# Side-chain swaps in a minibinder against a sulfurtransferase

The target is a sulfurtransferase from Hyphomicrobiales.

Target sequence: MGGSGTSKHPALIQGQPPEDYAGDVTVDEAWRVLLEDKDSVLIDVRTNAEWSFVGVPDTSALGKELFCIEWQTFPTMNVNEEFTATVAQAVKEAGVSEDANLFFLCRSGVRSRSAAVAMTAVGFKAAHNIAGGFEGDLDEERHRGRSNGWKAAGLPWRQN

Starting binder: GPVTITLDNGEELILVELLAFPQRLPDGSIIVTFMAFLEDPDGTYSSNYFSINEDGVVTFFDVDDNSDDQIFPEILEHIRRVQRRLLREFLRQ

The two are predicted to dock like this:
């Protein structure tokens, strides 16, 4: 299995799924599965301000809609009480099942892991976290986008 | 508008946007919650979010990204000046 996935089964950074969500994938593995599995879904859980000022994944080459559903909302930064219901409804309206590969993306992977755990708790069997998120982890010089993440990997994105 | 801030090492960062929300908490204390959007010299955008209380204490949010949501001290000093101005204005209302 050694870090290589199939079209329906992403290769996990952890090697095997943890108990409370489907596991972490690299941005490149998420992209591969999104491209190869027509039922898979990308969900960006950042704030609206981050979408506006930092940019968003460009999913046009995937032929897929990007779902944007905030995990926490400014200014309180409280967890969105409607998050799981909103995601479940969006997935249902998109015509995919609770078995579909879901890939959650945030700034660097923390909110999106919480999102994947929350969706697993309500019955989604393949809720994955994208390690490194959109902006990536801070490097030794306190910059994002230089070590990992969607933008550092050269994946398509746009700024509005 | 955008504000250019020079770090101690000479690097220039652009504070592209700063969102700020002053609020009174249930215990009567006041915080200002910030989202700061920065552009570094290679054009990479990044975000930071935190609150600053009346005593200048910075708190990063517990469920936010990564334990290392630190912000450059020079940027934080600029934001502290903004926070002090917003507190004065908030208290006048």
């Amino acid at each position: 299995m050694g870090g290589s996935g199939t079209s329906k089964h992403p290769a996990l950074i952890q090697g095997q799924p943890p108990e409370d969500y489907a596991g972490d994938v690299t941005v490149d593995e998420a992209w591969r599965v999104l491209l190869e599995d027509k039922d898979s879904v990308l969900i960006d859980v950042r704030t609206n301000a981050e979408w506006s000022f930092v940019g968003v994944p460009d999913t046009s080459a995937l032929g897929k809609e990007l779902f944007c559903i905030e995990w926490q909302t400014f200014p309180t930064m409280n967890v969105n009480e409607e998050f799981t219901a909103t995601v479940a409804q969006a997935v249902k309206e998109a015509g995919v099942s609770e078995d579909a590969n879901l890939f959650f993306l945030c700034r660097s992977g923390v909110r999106s892991r919480s999102a994947a755990v929350a969706m697993t708790a309500v019955g989604f069997k393949a809720a994955h976290n994208i390690a490194g998120g959109f902006e990536g982890d801070l490097d030794e010089e306190r910059h994002r986008g230089r070590s990992n993440g969607w933008k550092a990997a050269g994946l398509p994105w746009r700024q509005n | 508008g955008p504000v250019t801030i020079t770090l101690d090492n000479g690097e220039e960062l652009i504070l592209v946007e700063l969102l700020a929300f002053p609020q009174r908490l249930p215990d009567g204390s006041i915080i200002v919650t910030f989202m700061a959007f920065l552009e570094d010299p290679d054009g990479t955008y990044s975000s930071n979010y935190f609150s600053i209380n009346e005593d200048g204490v910075v708190t990063f949010f517990d469920v936010d990204d990564n334990s290392d949501d630190q912000i450059f001290p020079e940027i934080l000093e600029h934001i502290r000046r903004v926070q002090r101005r917003l507190l004065r204005e908030f208290l006048r209302q």

Every structure and binding outcome here comes from prediction, and none has been measured.

## The binder's sheet and an adjoining loop

The first mutant of the binder, S47Y+D69R, is a poorer predicted binder than the starting design. Binder Y47 keeps the serine's hydrogen bonds to target E50 and E135 and adds packing against E50, V54 and R107, but the pose shifts. Binder D69 forms salt bridges with target R107 and R144, whereas R69 finds no steady partner. A positive charge facing two arginines is a likely liability, though the bulky tyrosine may share the blame. The start remains the parent sequence, the design on which new swaps are made.

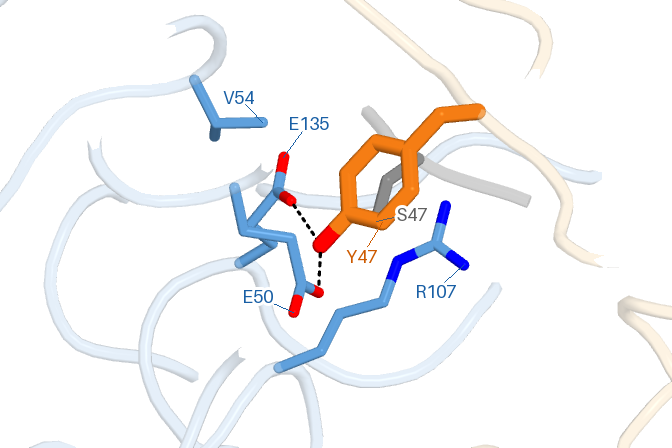
Binder swap S47Y, with the old side chain in gray, the new one in orange, and target E50, V54, R107 and E135 in blue. Throughout, dashed lines are the polar contacts of just the one model drawn; only those that persist from model to model count as bonds in the text.

D68Y, in the binder loop, is predicted to be harmful. The aspartate only grazes target L138, and the tyrosine makes no lasting contact. Elsewhere, binder Y45 loses its contacts with target K151 and Q159, so the cost may be indirect. The local contacts do not explain it.

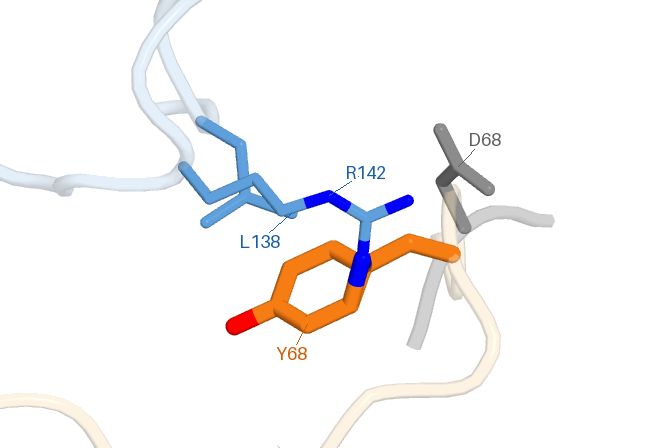
D68Y near target L138 and R142, with the old binder laid onto the new pose.

For M35L, on the binder's third strand, the predicted effect is negative. Methionine lies against target T47, E50 and F74, while leucine reaches only F74. Both are hydrophobic, but leucine is shorter and branched, which suggests that this site needs a slender, flexible chain.

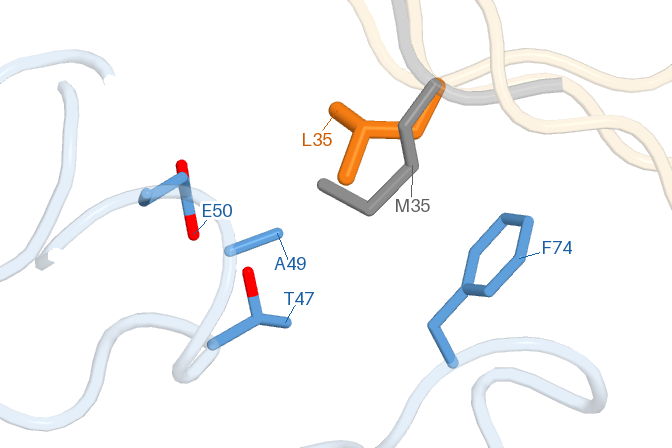
M35L with target T47, A49, E50 and F74.

On the same strand, T33V is predicted to destabilize the complex. Valine replaces the threonine's hydroxyl with a methyl group, keeps the contact with target F74 and adds one with M77. Among several changes farther away, hydrogen bonds from binder E11 to target H143 and from binder S47 to target E50 disappear. These losses may outweigh the added packing, and the parent sequence stays as it is.

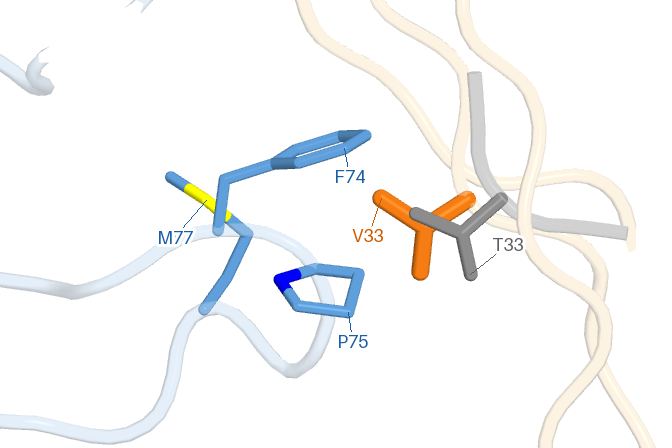
T33V with target F74, P75 and M77.

## Around the target's aromatic residues

F21A+Y45V is a better predicted binder. On the binder's second strand, A21 still meets target F74 and P75, as the phenylalanine does, and nearby binder Q23 now rests against P75 and hydrogen-bonds to its backbone. On the fourth strand, V45 trades the tyrosine's contacts with target F53 and Q159 for one with V54, while keeping a backbone hydrogen bond to target K151. Smaller side chains may let the sheet settle more comfortably, but neither swap can be credited alone. Both enter the parent sequence.

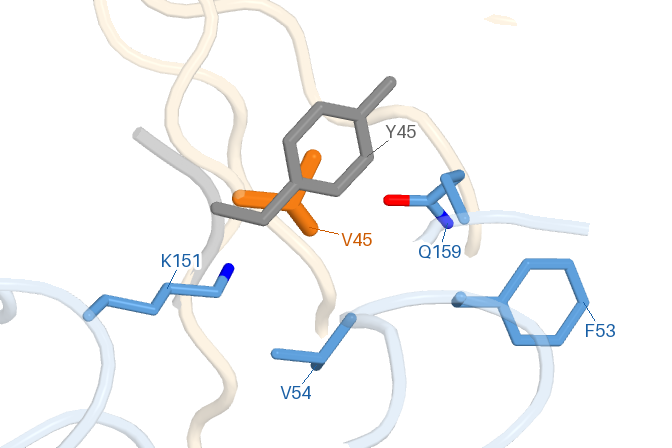
Y45V with target F53, V54, K151 and Q159.

The predicted effect of E11K+L19D, both on the second strand, is negative. Binder K11 preserves the hydrogen bond to target H143 but brings a positive charge close to target R146. Binder D19 still touches target F74, now offering a carboxylate where leucine offers hydrocarbon. Charge repulsion and the cost of stripping water from an acid are both plausible causes, and this mutant cannot separate them.

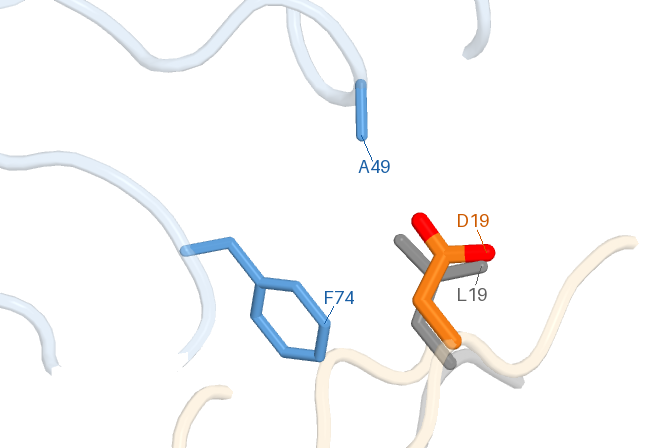
L19D with target A49 and F74.

The binder loop swap F72P is predicted to be harmless, with no real gain. Phenylalanine leans on target R142, which proline hardly reaches, and binder V45 loses its backbone hydrogen bond to target K151. The ring appears dispensable, but the parent sequence keeps it.

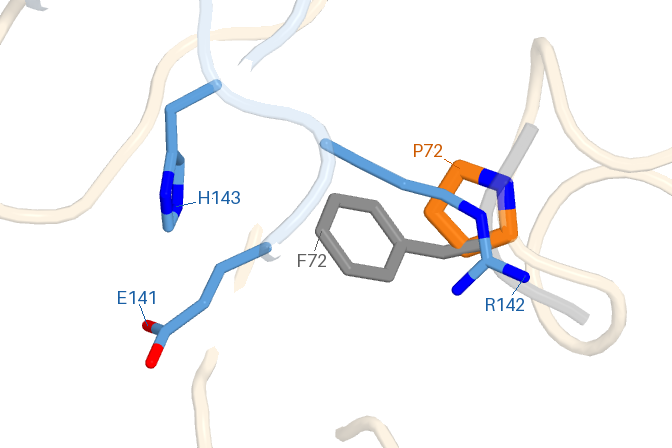
F72P with target E141, R142 and H143.

M35W is predicted to be very harmful. In the current parent sequence, binder M35 touches target T47, A49 and F74. Tryptophan contacts T47, E50, F74 and M77, but the hydrogen bond from binder Q23 to the target P75 backbone is lost. The rigid double ring may hold the neighboring surfaces apart. Taken with the leucine result, this points to a site that selects for shape as well as hydrophobicity.

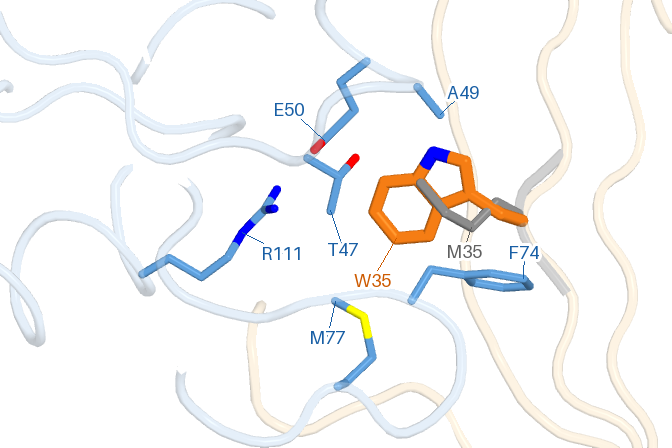
M35W with target T47, A49, E50, F74, M77 and R111.

L19F+F37M leaves predicted binding about the same. Binder F19 extends the leucine's contact with target F74 to A49 and F53. On the third strand, M37 keeps the phenylalanine's contacts with target A49, E50 and F53 but gives up V54. A gain at one position may offset a loss at the other, or both may matter little. Neither swap is carried forward.

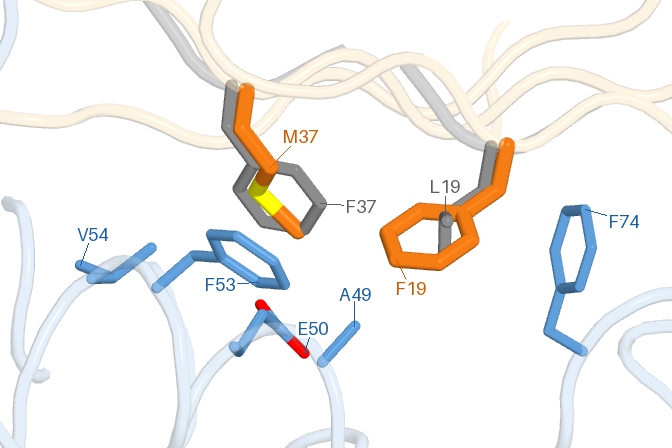
L19F and F37M with target A49, E50, F53, V54 and F74.

## The target's histidine loop and helical patch

L13W, on the binder's second strand, is predicted to stabilize the complex. Leucine has no steady contact here, while the larger tryptophan reaches target H143. A broad aromatic face is a good partner for a histidine ring, which probably explains the gain. Binder D64 also picks up a salt bridge with target R113, although binder D40 loses one with target R146 and binder V45 loses its backbone bond to target K151. W13 joins the parent sequence.

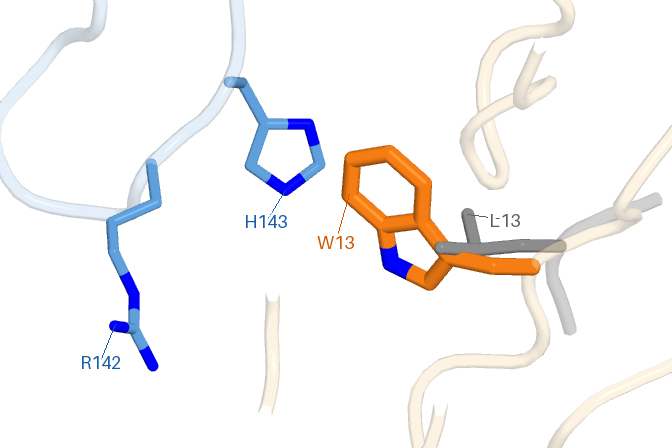
L13W with target R142 and H143.

The predicted effect of D68E is neutral. The aspartate's glancing contact with target L138 disappears, and the longer glutamate finds no replacement. This binder position tolerates a second kind of acid, in contrast to the earlier tyrosine, but gains nothing from it. D68 stays.

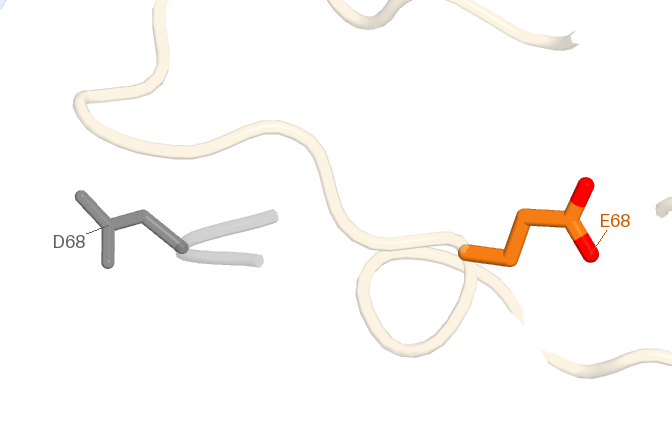
D68E, with the old binder laid onto the new pose and no target residue close enough to be drawn.

A21L+F37L is a far poorer predicted binder. Binder F37 spans target A49, E50, F53 and V54, whereas L37 touches only F53. Binder L21 keeps the alanine's contact with target P75 but loses F74, and binder Q23 lets go of P75 altogether. Leucine may cover too little of the helix at position 37 and fit awkwardly at position 21, though the share due to each swap is unknown.

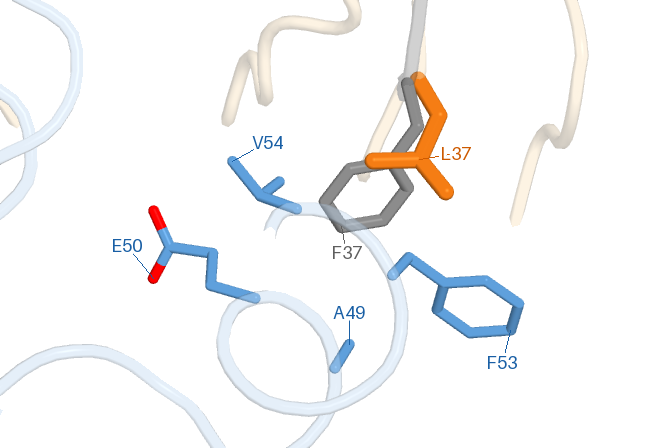
F37L with target A49, E50, F53 and V54.

## Along the target's arginines

I71L is predicted to be harmless but brings no benefit. Either side chain in this binder loop only brushes target R142, so moving the branch point changes little locally. Hydrogen bonds appear from binder S47 to target E50 and from binder Q70 to the target R142 backbone, while the salt bridge from binder D64 to target R113 drops out. The parent sequence retains I71.

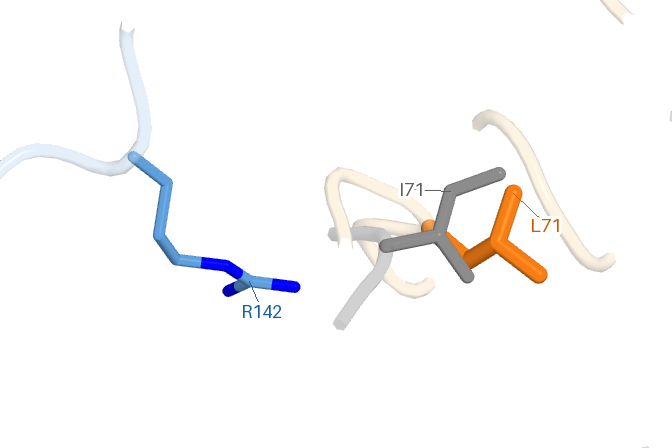
I71L with target R142.

With D64L, predicted binding is again about unchanged. The binder loop gives up its salt bridge with target R113, and the leucine merely skims target V110. Salt bridges exposed to water often contribute little, which may be the case here. The swap is not kept.

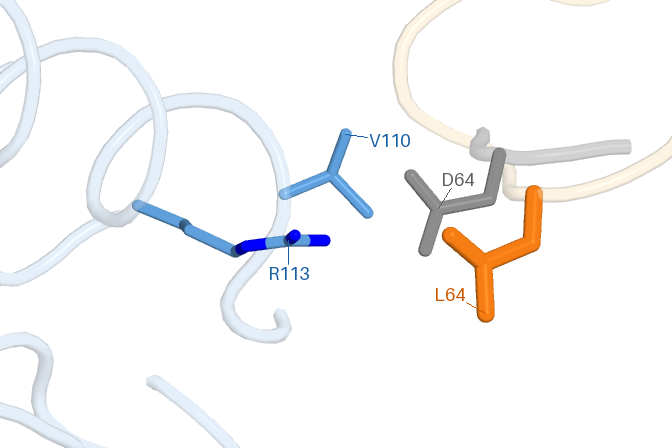
D64L with target V110 and R113.

Y49S, on the binder's fourth strand, is predicted to be helpful. The tyrosine rests against target R111, while serine makes only faint contact with target M77. Meanwhile, binder T33 gains a hydrogen bond to the backbone of target P75. Lost packing would not itself explain a gain, but removing the ring may let the neighboring strand sit better. S49 becomes part of the parent sequence.

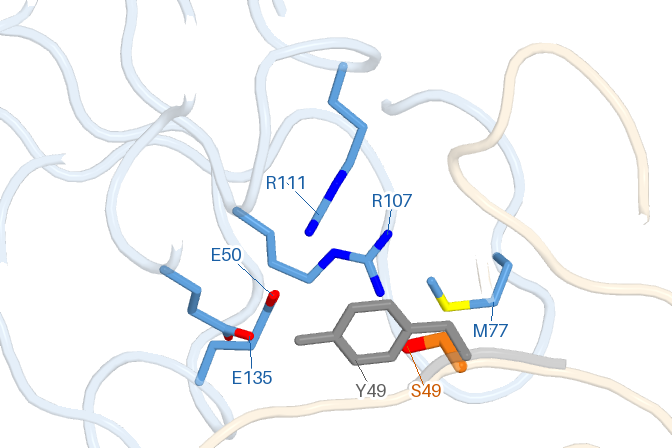
Y49S with target E50, M77, R107, R111 and E135.

E11K+D42S has a neutral predicted effect and is not carried forward. The hydrogen bond from binder E11 to target H143 and the salt bridge from binder loop residue D42 to target R146 both vanish, and neither new side chain finds a steady partner. These polar contacts seem optional. Tolerance of K11 here also casts suspicion on L19D in the earlier pair, although the parent sequence has changed in between.

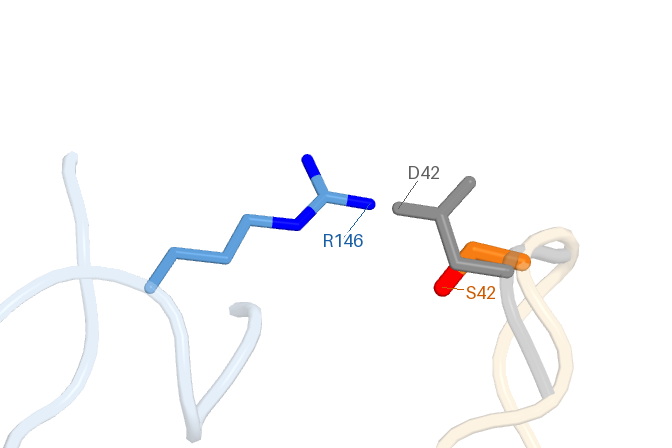
D42S with target R146.

## The whole interface

The best design carries L13W+F21A+Y45V+Y49S. It is a far better predicted binder than the start, and its interface is modelled with confidence.

Final binder: GPVTITLDNGEEWILVELLAAPQRLPDGSIIVTFMAFLEDPDGTVSSNSFSINEDGVVTFFDVDDNSDDQIFPEILEHIRRVQRRLLREFLRQ

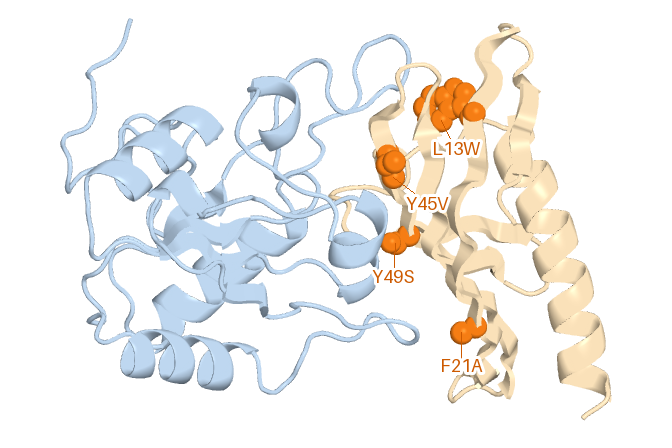
The final complex, with the target in pale blue, the binder in pale orange and the side chains that differ from the start as orange spheres.

The predictions favor a binder sheet that lays well-fitted hydrophobic side chains across the target's helical patch at A49, E50, F53 and V54 and its loop at F74 and P75. Binder position 35 does best with flexible methionine, ahead of both leucine and tryptophan. Position 37 appears to need broad coverage of the helix, which phenylalanine supplies, with methionine tolerated alongside F19. Position 19 seems best kept hydrophobic, and tryptophan at 13 extends the interface to target H143.

Elsewhere the predictions favor less bulk: alanine at binder position 21 together with valine at 45, and serine at 49. They prefer threonine to valine at 33, and they support keeping binder S47 and D69 as a pair, with the serine bonding to target E135 and the acid facing target R107 and R144. Binder positions 11, 42, 64, 71 and 72 look more forgiving.

The swaps to avoid, by these predictions, are M35L, M35W, T33V and D68Y, along with the pairs S47Y+D69R, E11K+L19D and A21L+F37L. Added bulk is predicted to pay off where it reaches a partner from a previously idle position, while within the existing interface, fit seems to matter more than size.